Designing a minibinder against Dscam2

The chemical problem at this site was how to cover a surface where aromatic rings lie among charged side chains and exposed backbone. Burying a ring can pay, but burying a polar group without a partner has a cost. The target was Down syndrome cell adhesion molecule-like protein Dscam2, from Paraneoptera, and the binder was a helical protein of 93 residues. All structures and outcomes here came from computational prediction, not measurement, and real binding may differ.

Target sequence: MCAGASYDSQGPTFTVEPPPRVDLTNEGGAGVECSGRGNPAPRVEWHQGGGLGGLGQGEAGAGVRTVPGVRHLLDNGSLVFPPFQAAAFRQDIHWGVYRCVLSNSVGVVVSRDVAVRAGELPKAQGDMS

Starting binder: NKLLELGVSEDLLEQGIYGLRYAKAAILENPEIDKAIFVDNAMLFAREPYLEKGGSEAKLIKLFEELFDFMKKNPDKFTDEFIIAFILFVFSQ

A model of the two together, with the target as the first chain:
Amino acid sequence: MCAGASYDSQGPTFTVEPPPRVDLTNEGGAGVECSGRGNPAPRVEWHQGGGLGGLGQGEAGAGVRTVPGVRHLLDNGSLVFPPFQAAAFRQDIHWGVYRCVLSNSVGVVVSRDVAVRAGELPKAQGDMS
Amino acid sequence: NKLLELGVSEDLLEQGIYGLRYAKAAILENPEIDKAIFVDNAMLFAREPYLEKGGSEAKLIKLFEELFDFMKKNPDKFTDEFIIAFILFVFSQ
């Protein structure tokens, strides 16, 4: 047996944990990184708050999916909100709380809450004086 | 203190403000945008807090339908000041 080498499974740990807040604009979009290590290599999923947090059944147990042009889950585990037209703004997607979940056969780790907020518009605001 | 009196968090108010700003921009960019899509999106932000205060879902839907019609006819009057006042009005009911 190799001394110091791991043949054992190892639960996930974050390499890059997402920040607690992500501000994006419809003009620029944003990307949110999430990655980790473990043995086996962990799967990266993203989950959205909004329910009481189900018990791993139905909607509460399902990770977010790619919605073309609106929200993309990349193979590297990043969650990307591409630039979007104002008509494509979604209150439940572009203003929400997300969590990154790393899992393998040994265990599961969950990131801090990530508040994603599409706050800025490309158009200058009128000033009312 | 007005937010506290109405039970409206700063985050909820901010969400409503930016959501309605996006709706204004969307209508200006494409006047053929569907009223039902606008109302459905607005309800995602407002429905639960409004119902918790004893509000009627039907009344809330009607308020947003009327807001949509007002915005299309009077885009210059749909200022940030008006948006804030509308949100506070909704939650004062």

At the start, the binder's second helix ran from D11 and E14, beside the target's R117, to Y22 and A26, beside the target's A86. Its third helix brought N41, L44 and F45 against the target's Q91. Every substitution below was made in the binder, on the running best.

1. Y22F+L44F was predicted to bind more weakly than the start. Y22, on the second helix, had packed among the target's N26, F84, A86, F89 and A118. Phenylalanine kept that packing but lost the contact with L121 and the hydrogen bond to the E120 backbone. On the third helix, F44 still lay against the target's Q91 and D92. The pose shifted, and either the missing hydroxyl or the bulkier residue 44 could have been responsible.

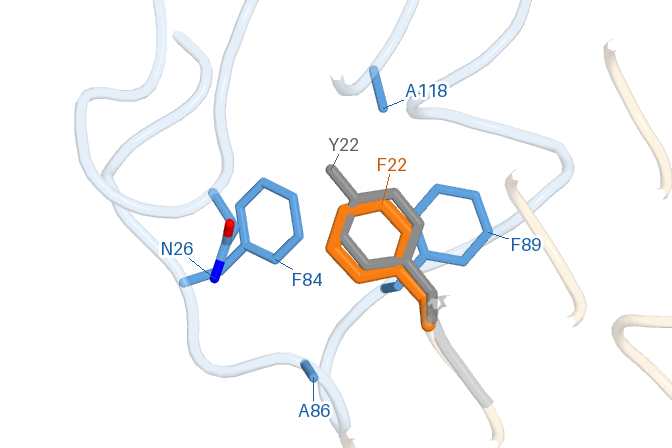
Y22F by the target's N26, F84, A86, F89 and A118, with the old binder laid onto the new pose; old side chains are gray, new ones orange and target residues blue. The close-ups each come from a single predicted structure, whose polar contacts are dashed; a bond that most other predictions lack is treated as absent in the text.

2. With Y18K+G19L+N41I, predicted binding was far weaker, and the model could not place the binder reliably. Y18 had covered the target's W95 and G119, G19 had grazed F89 and Q91, and N41 had hydrogen-bonded to the backbone of F89 and Q91. Isoleucine cannot make those bonds, although a new charge at 18 or crowding at 19 may also have hurt.

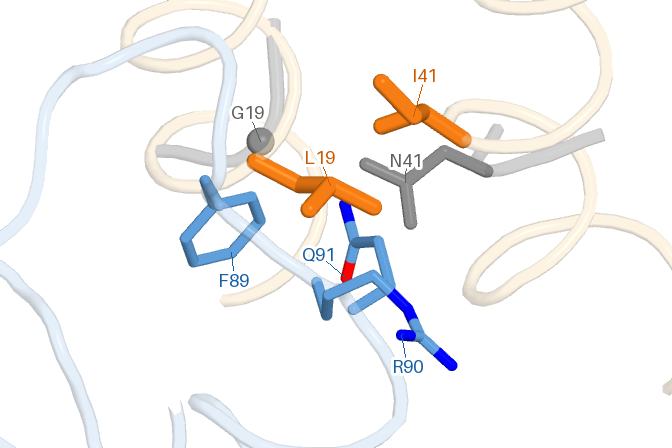
N41I and G19L overlaid on the earlier pose, near the target's F89, R90 and Q91.

3. D11E+N41R was also predicted to bind far more weakly, with no dependable pose. D11 had formed a salt bridge with the target's R117, and glutamate kept the necessary charge. Arginine at 41 was the more drastic change, putting a long cation where a short amide had met the target's backbone.

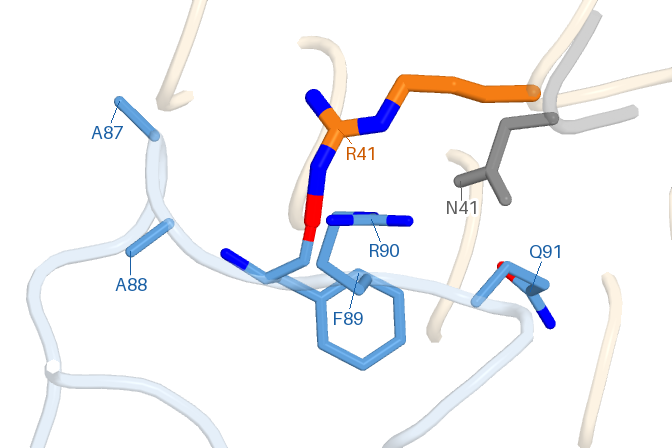
N41R beside the target's F89, R90 and Q91.

4. Much weaker binding was predicted for A26L+I33V. The binder's A26 had sat against the target's A86 and A87, while I33, in a loop, only brushed A87. The variant's placement was uncertain, but such a close meeting of alanines plausibly left no room for leucine.

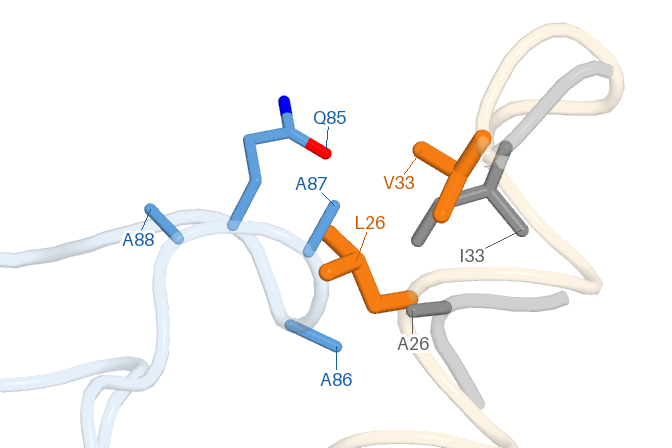
A26L and I33V overlaid on the earlier pose, near the target's A86 and A87.

5. A25P+F45L was predicted to bind far more weakly and gave no trustworthy complex. A25 had scarcely reached the target's A86, but proline there could have distorted the helix carrying Y22 and A26. Leucine at 45 also removed the ring that had rested on the target's Q91.

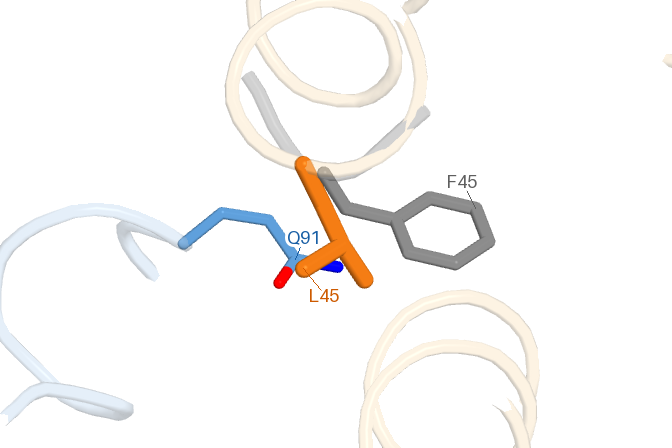
F45L overlaid on the earlier pose, beside the target's Q91.

6. For Y18L+A26R, the prediction was again much weaker binding, without a settled pose. Branched leucine may have covered the target's W95 and G119 less well than tyrosine had. Arginine, meanwhile, brought both bulk and charge to the small nonpolar contact with the target's A86 and A87.

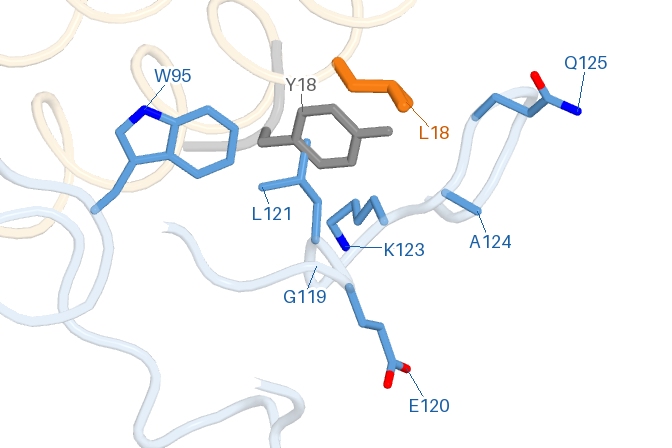
Y18L near the target's W95, G119 and E120.

7. Y22K+A26F was predicted to bind far more weakly, leaving the binder's position unclear. Lysine replaced the ring beside the target's F84 and F89 with a flexible, charged chain, and phenylalanine enlarged position 26. Leucine, arginine and phenylalanine at 26 had now all accompanied large losses, suggesting limited space, though none was tried alone.

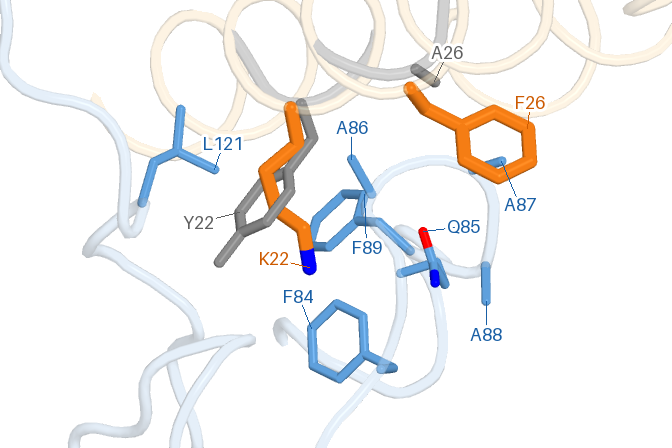
Y22K and A26F overlaid on the earlier pose, near the target's F84, A86, A87 and F89.

8. The pair D11I+E14Y gave far weaker predicted binding and no reliable pose. Both original acids had formed salt bridges with the target's R117, and E14 had also packed on W95. Removing both probably left that arginine without a charged partner.

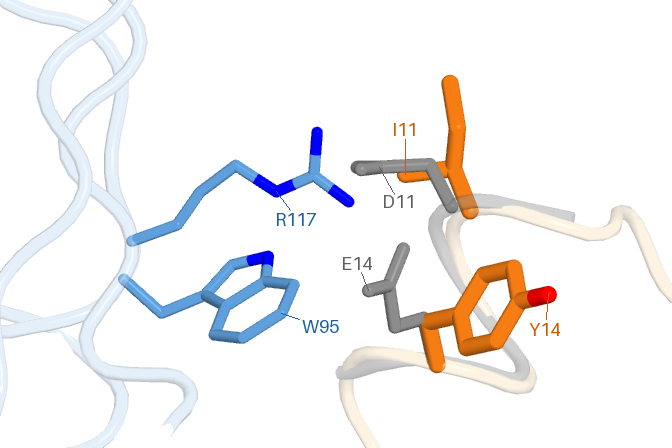
E14Y and D11I overlaid on the earlier pose, beside the target's W95 and R117.

9. E14N+F45Y was predicted to bind more tightly and became the running best. N14 gave up the salt bridge to the target's R117 but still packed on W95, while the binder's D11 kept its salt bridge and gained a hydrogen bond to W95. Y45 rested on the target's Q91 as phenylalanine had. An acid at 14 thus appeared dispensable with D11 present, although neither substitution could be credited alone.

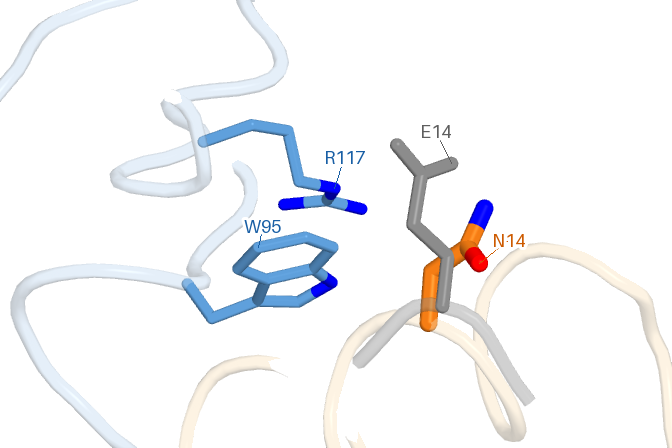
E14N beside the target's W95 and R117.

10. D11E+Q15R was predicted to bind far more weakly. E11 preserved the salt bridge to the target's R117 and the hydrogen bond to W95. R15, a turn along the helix, packed on the target's Q91 and W95 and hydrogen-bonded to Q91 through its own backbone, replacing glutamine's hydrogen bonds. The binder even gained contacts with the target's P122 and N26, so the contacts did not readily explain the loss.

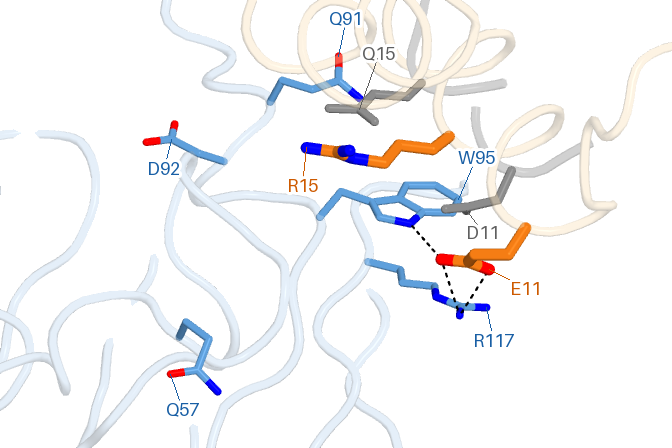
Q15R and D11E near the target's Q91, D92, W95 and R117.

11. Predicted binding became much weaker with Y22R+N41R, and no credible pose emerged. Arginines displaced both the ring beside the target's F84 and F89 and the amide bonded to the backbone of F89 and Q91. Either snug position may have been a poor home for a long, charged side chain.

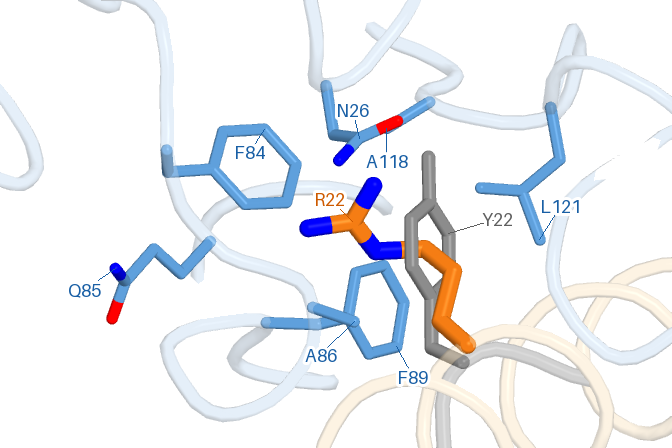
Y22R overlaid on the earlier pose, among the target's N26, F84, A86, F89 and A118.

12. Tighter binding was predicted for Y18M+I37P, which became the running best. M18 still packed on the target's W95 and G119, though without the hydrogen bond that Y18 had made to the G119 backbone in the previous running best. Position 37, on the third helix, made no lasting target contact as either residue. Elsewhere, the binder's Y22 gained a hydrogen bond to the target's N26 backbone, Q15 switched to its own backbone to bond with Q91, and D11 lost its bond to W95. Flexible methionine may have fitted well, or proline may have adjusted the helix.

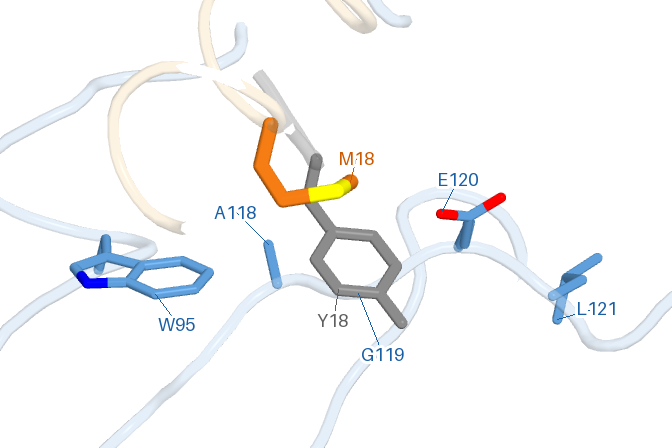
Y18M beside the target's W95, G119 and E120.

13. N41R+Y45F was predicted to bind far more weakly, with the complex poorly defined. Phenylalanine at 45 had already packed on the target's Q91 in the starting design, so suspicion fell mainly on arginine. Every variant that lost N41 had fared badly, consistent with a need for its hydrogen bonds to the target's backbone.

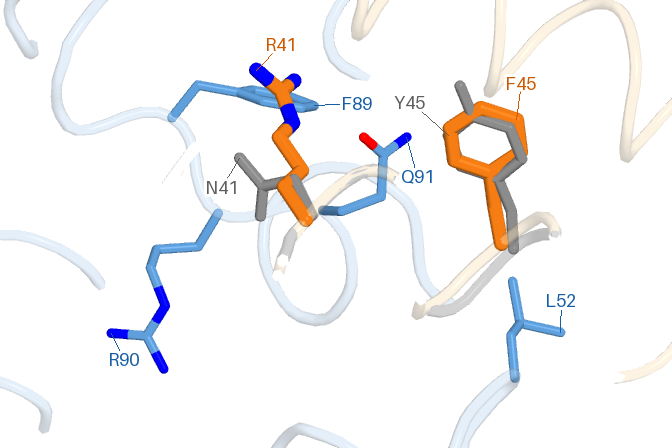
N41R and Y45F overlaid on the earlier pose, near the target's F89, R90 and Q91.

14. Q15L+D40V led to much weaker predicted binding and an uncertain pose. Q15 had packed on the target's W95 and bonded to Q91 through its own backbone, which leucine could in principle also do. D40 had no persistent target contact, but valine might have unsettled the third helix just before N41. The contacts left the cause open.

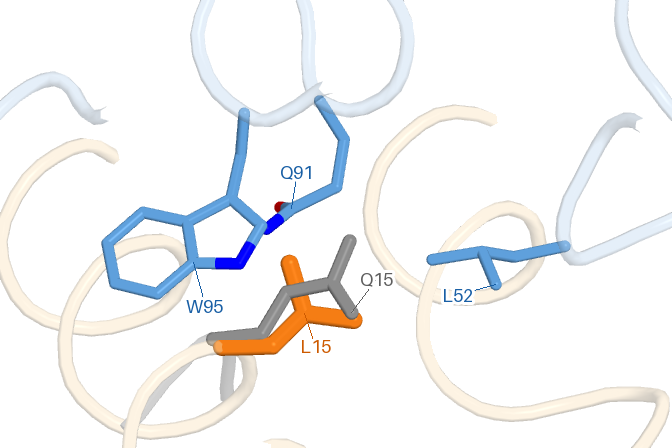
Q15L overlaid on the earlier pose, beside the target's Q91 and W95.

15. E32D+Q93N was predicted to bind about as tightly as the running best, which stayed in place. Both substitutions shortened a side chain while keeping its chemistry, at loop positions that had no steady contact with the target before or after.

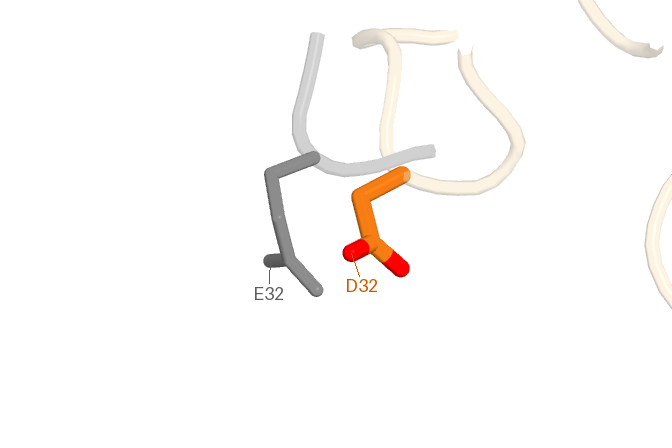
E32D, with no target residue close enough to be drawn.

16. R21M+E32D+L44V was predicted to bind more tightly, and all three substitutions were carried forward. The smaller V44 kept leucine's packing on the target's Q91 and D92. M21, on the second helix, only grazed the target's E120, as arginine had, and D32 remained clear of the interface. These essentially unchanged contacts did not account for the gain.

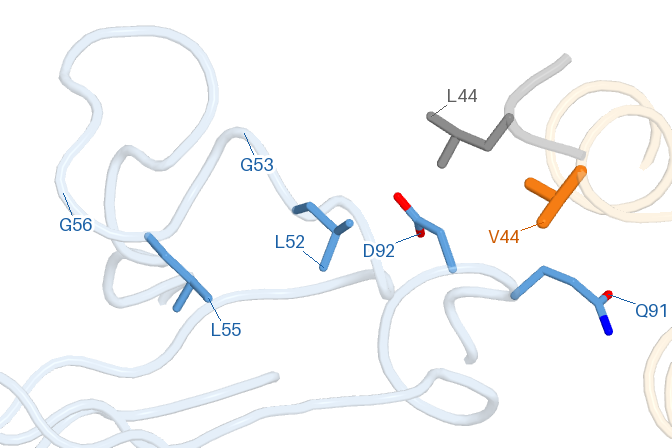
L44V beside the target's Q91 and D92.

17. With D80S+E81R, the binder was predicted to bind more weakly. Neither position, on the fifth helix, touched the target consistently before or after. Trading two acids for a serine and an arginine may have altered the helix or the overall charge, but no direct contact explained the result.

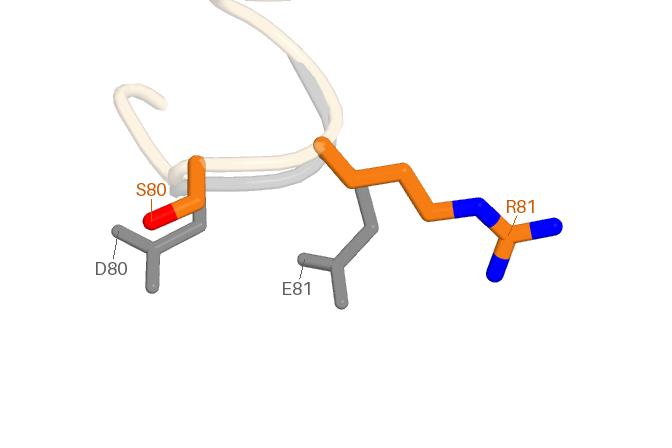
D80S and E81R, with the old binder laid onto the new pose and no target residue close enough to be drawn.

18. K2M+Q15Y+M18V was predicted to bind far more weakly. Y15 added hydrogen bonds to the backbone of the target's Q91 and W95, while the shorter V18 kept W95 and met F89 but lost G119 and E120. Position 2, on the first helix, stayed off the interface. The pose shifted, breaking the binder's D11 salt bridge to R117 and its N14 packing on W95. Those losses apparently outweighed the new bonds.

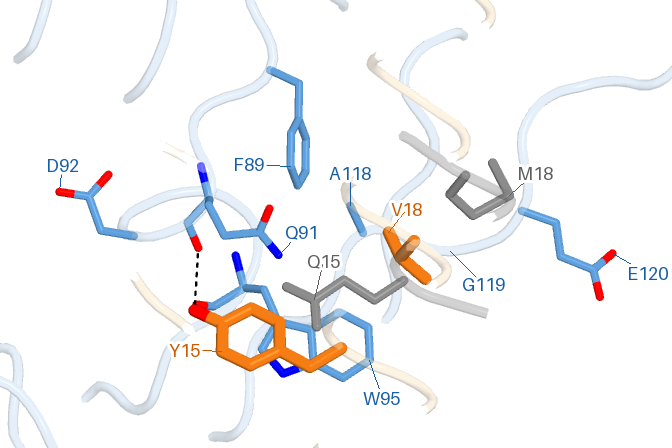
Q15Y and M18V among the target's F89, Q91, W95, G119 and E120.

The overall best came from step 16 and carried E14N+Y18M+R21M+E32D+I37P+L44V+F45Y. It was predicted to bind far more tightly than the start, with a confidently modelled interface that also included the binder's I84 against the target's M128.

Final binder: NKLLELGVSEDLLNQGIMGLMYAKAAILENPDIDKAPFVDNAMVYAREPYLEKGGSEAKLIKLFEELFDFMKKNPDKFTDEFIIAFILFVFSQ

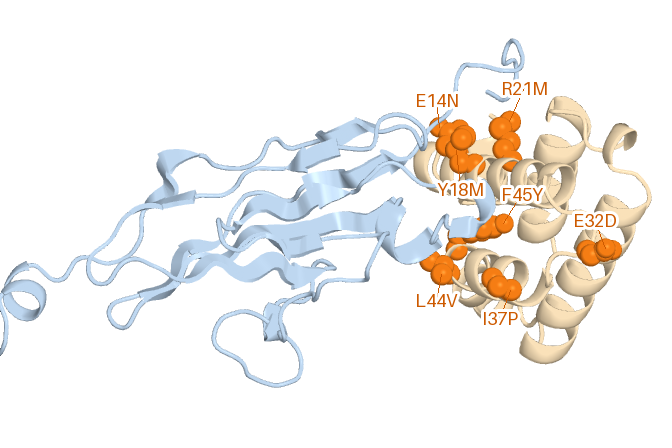
The whole final complex, with the target pale blue, the binder pale orange and side chains that differ from the start as orange spheres.

So what did this target want? Substitutions always came in groups, so the lessons remain inferences. On the binder's second helix, the predictions favored aspartate at 11 facing the target's R117, with N14, Q15 and a flexible M18 covering W95. They favored tyrosine at 22, packing beside the target's F84 and F89 while hydrogen-bonding to nearby backbone, and a small alanine at 26 against A86 and A87. On the third helix, they favored the short amide of N41 for the backbone of the target's F89 and Q91, with a compact V44 and an aromatic Y45 against Q91.

The predictions argued against bulk at binder position 26, a positive charge at 22, replacing Q15 or N41, putting proline at 25, or removing both acids opposite the target's R117. Extra contacts alone did not ensure tighter predicted binding, and the favored designs kept the existing polar anchors at 11 and 41 while the side chains around them changed.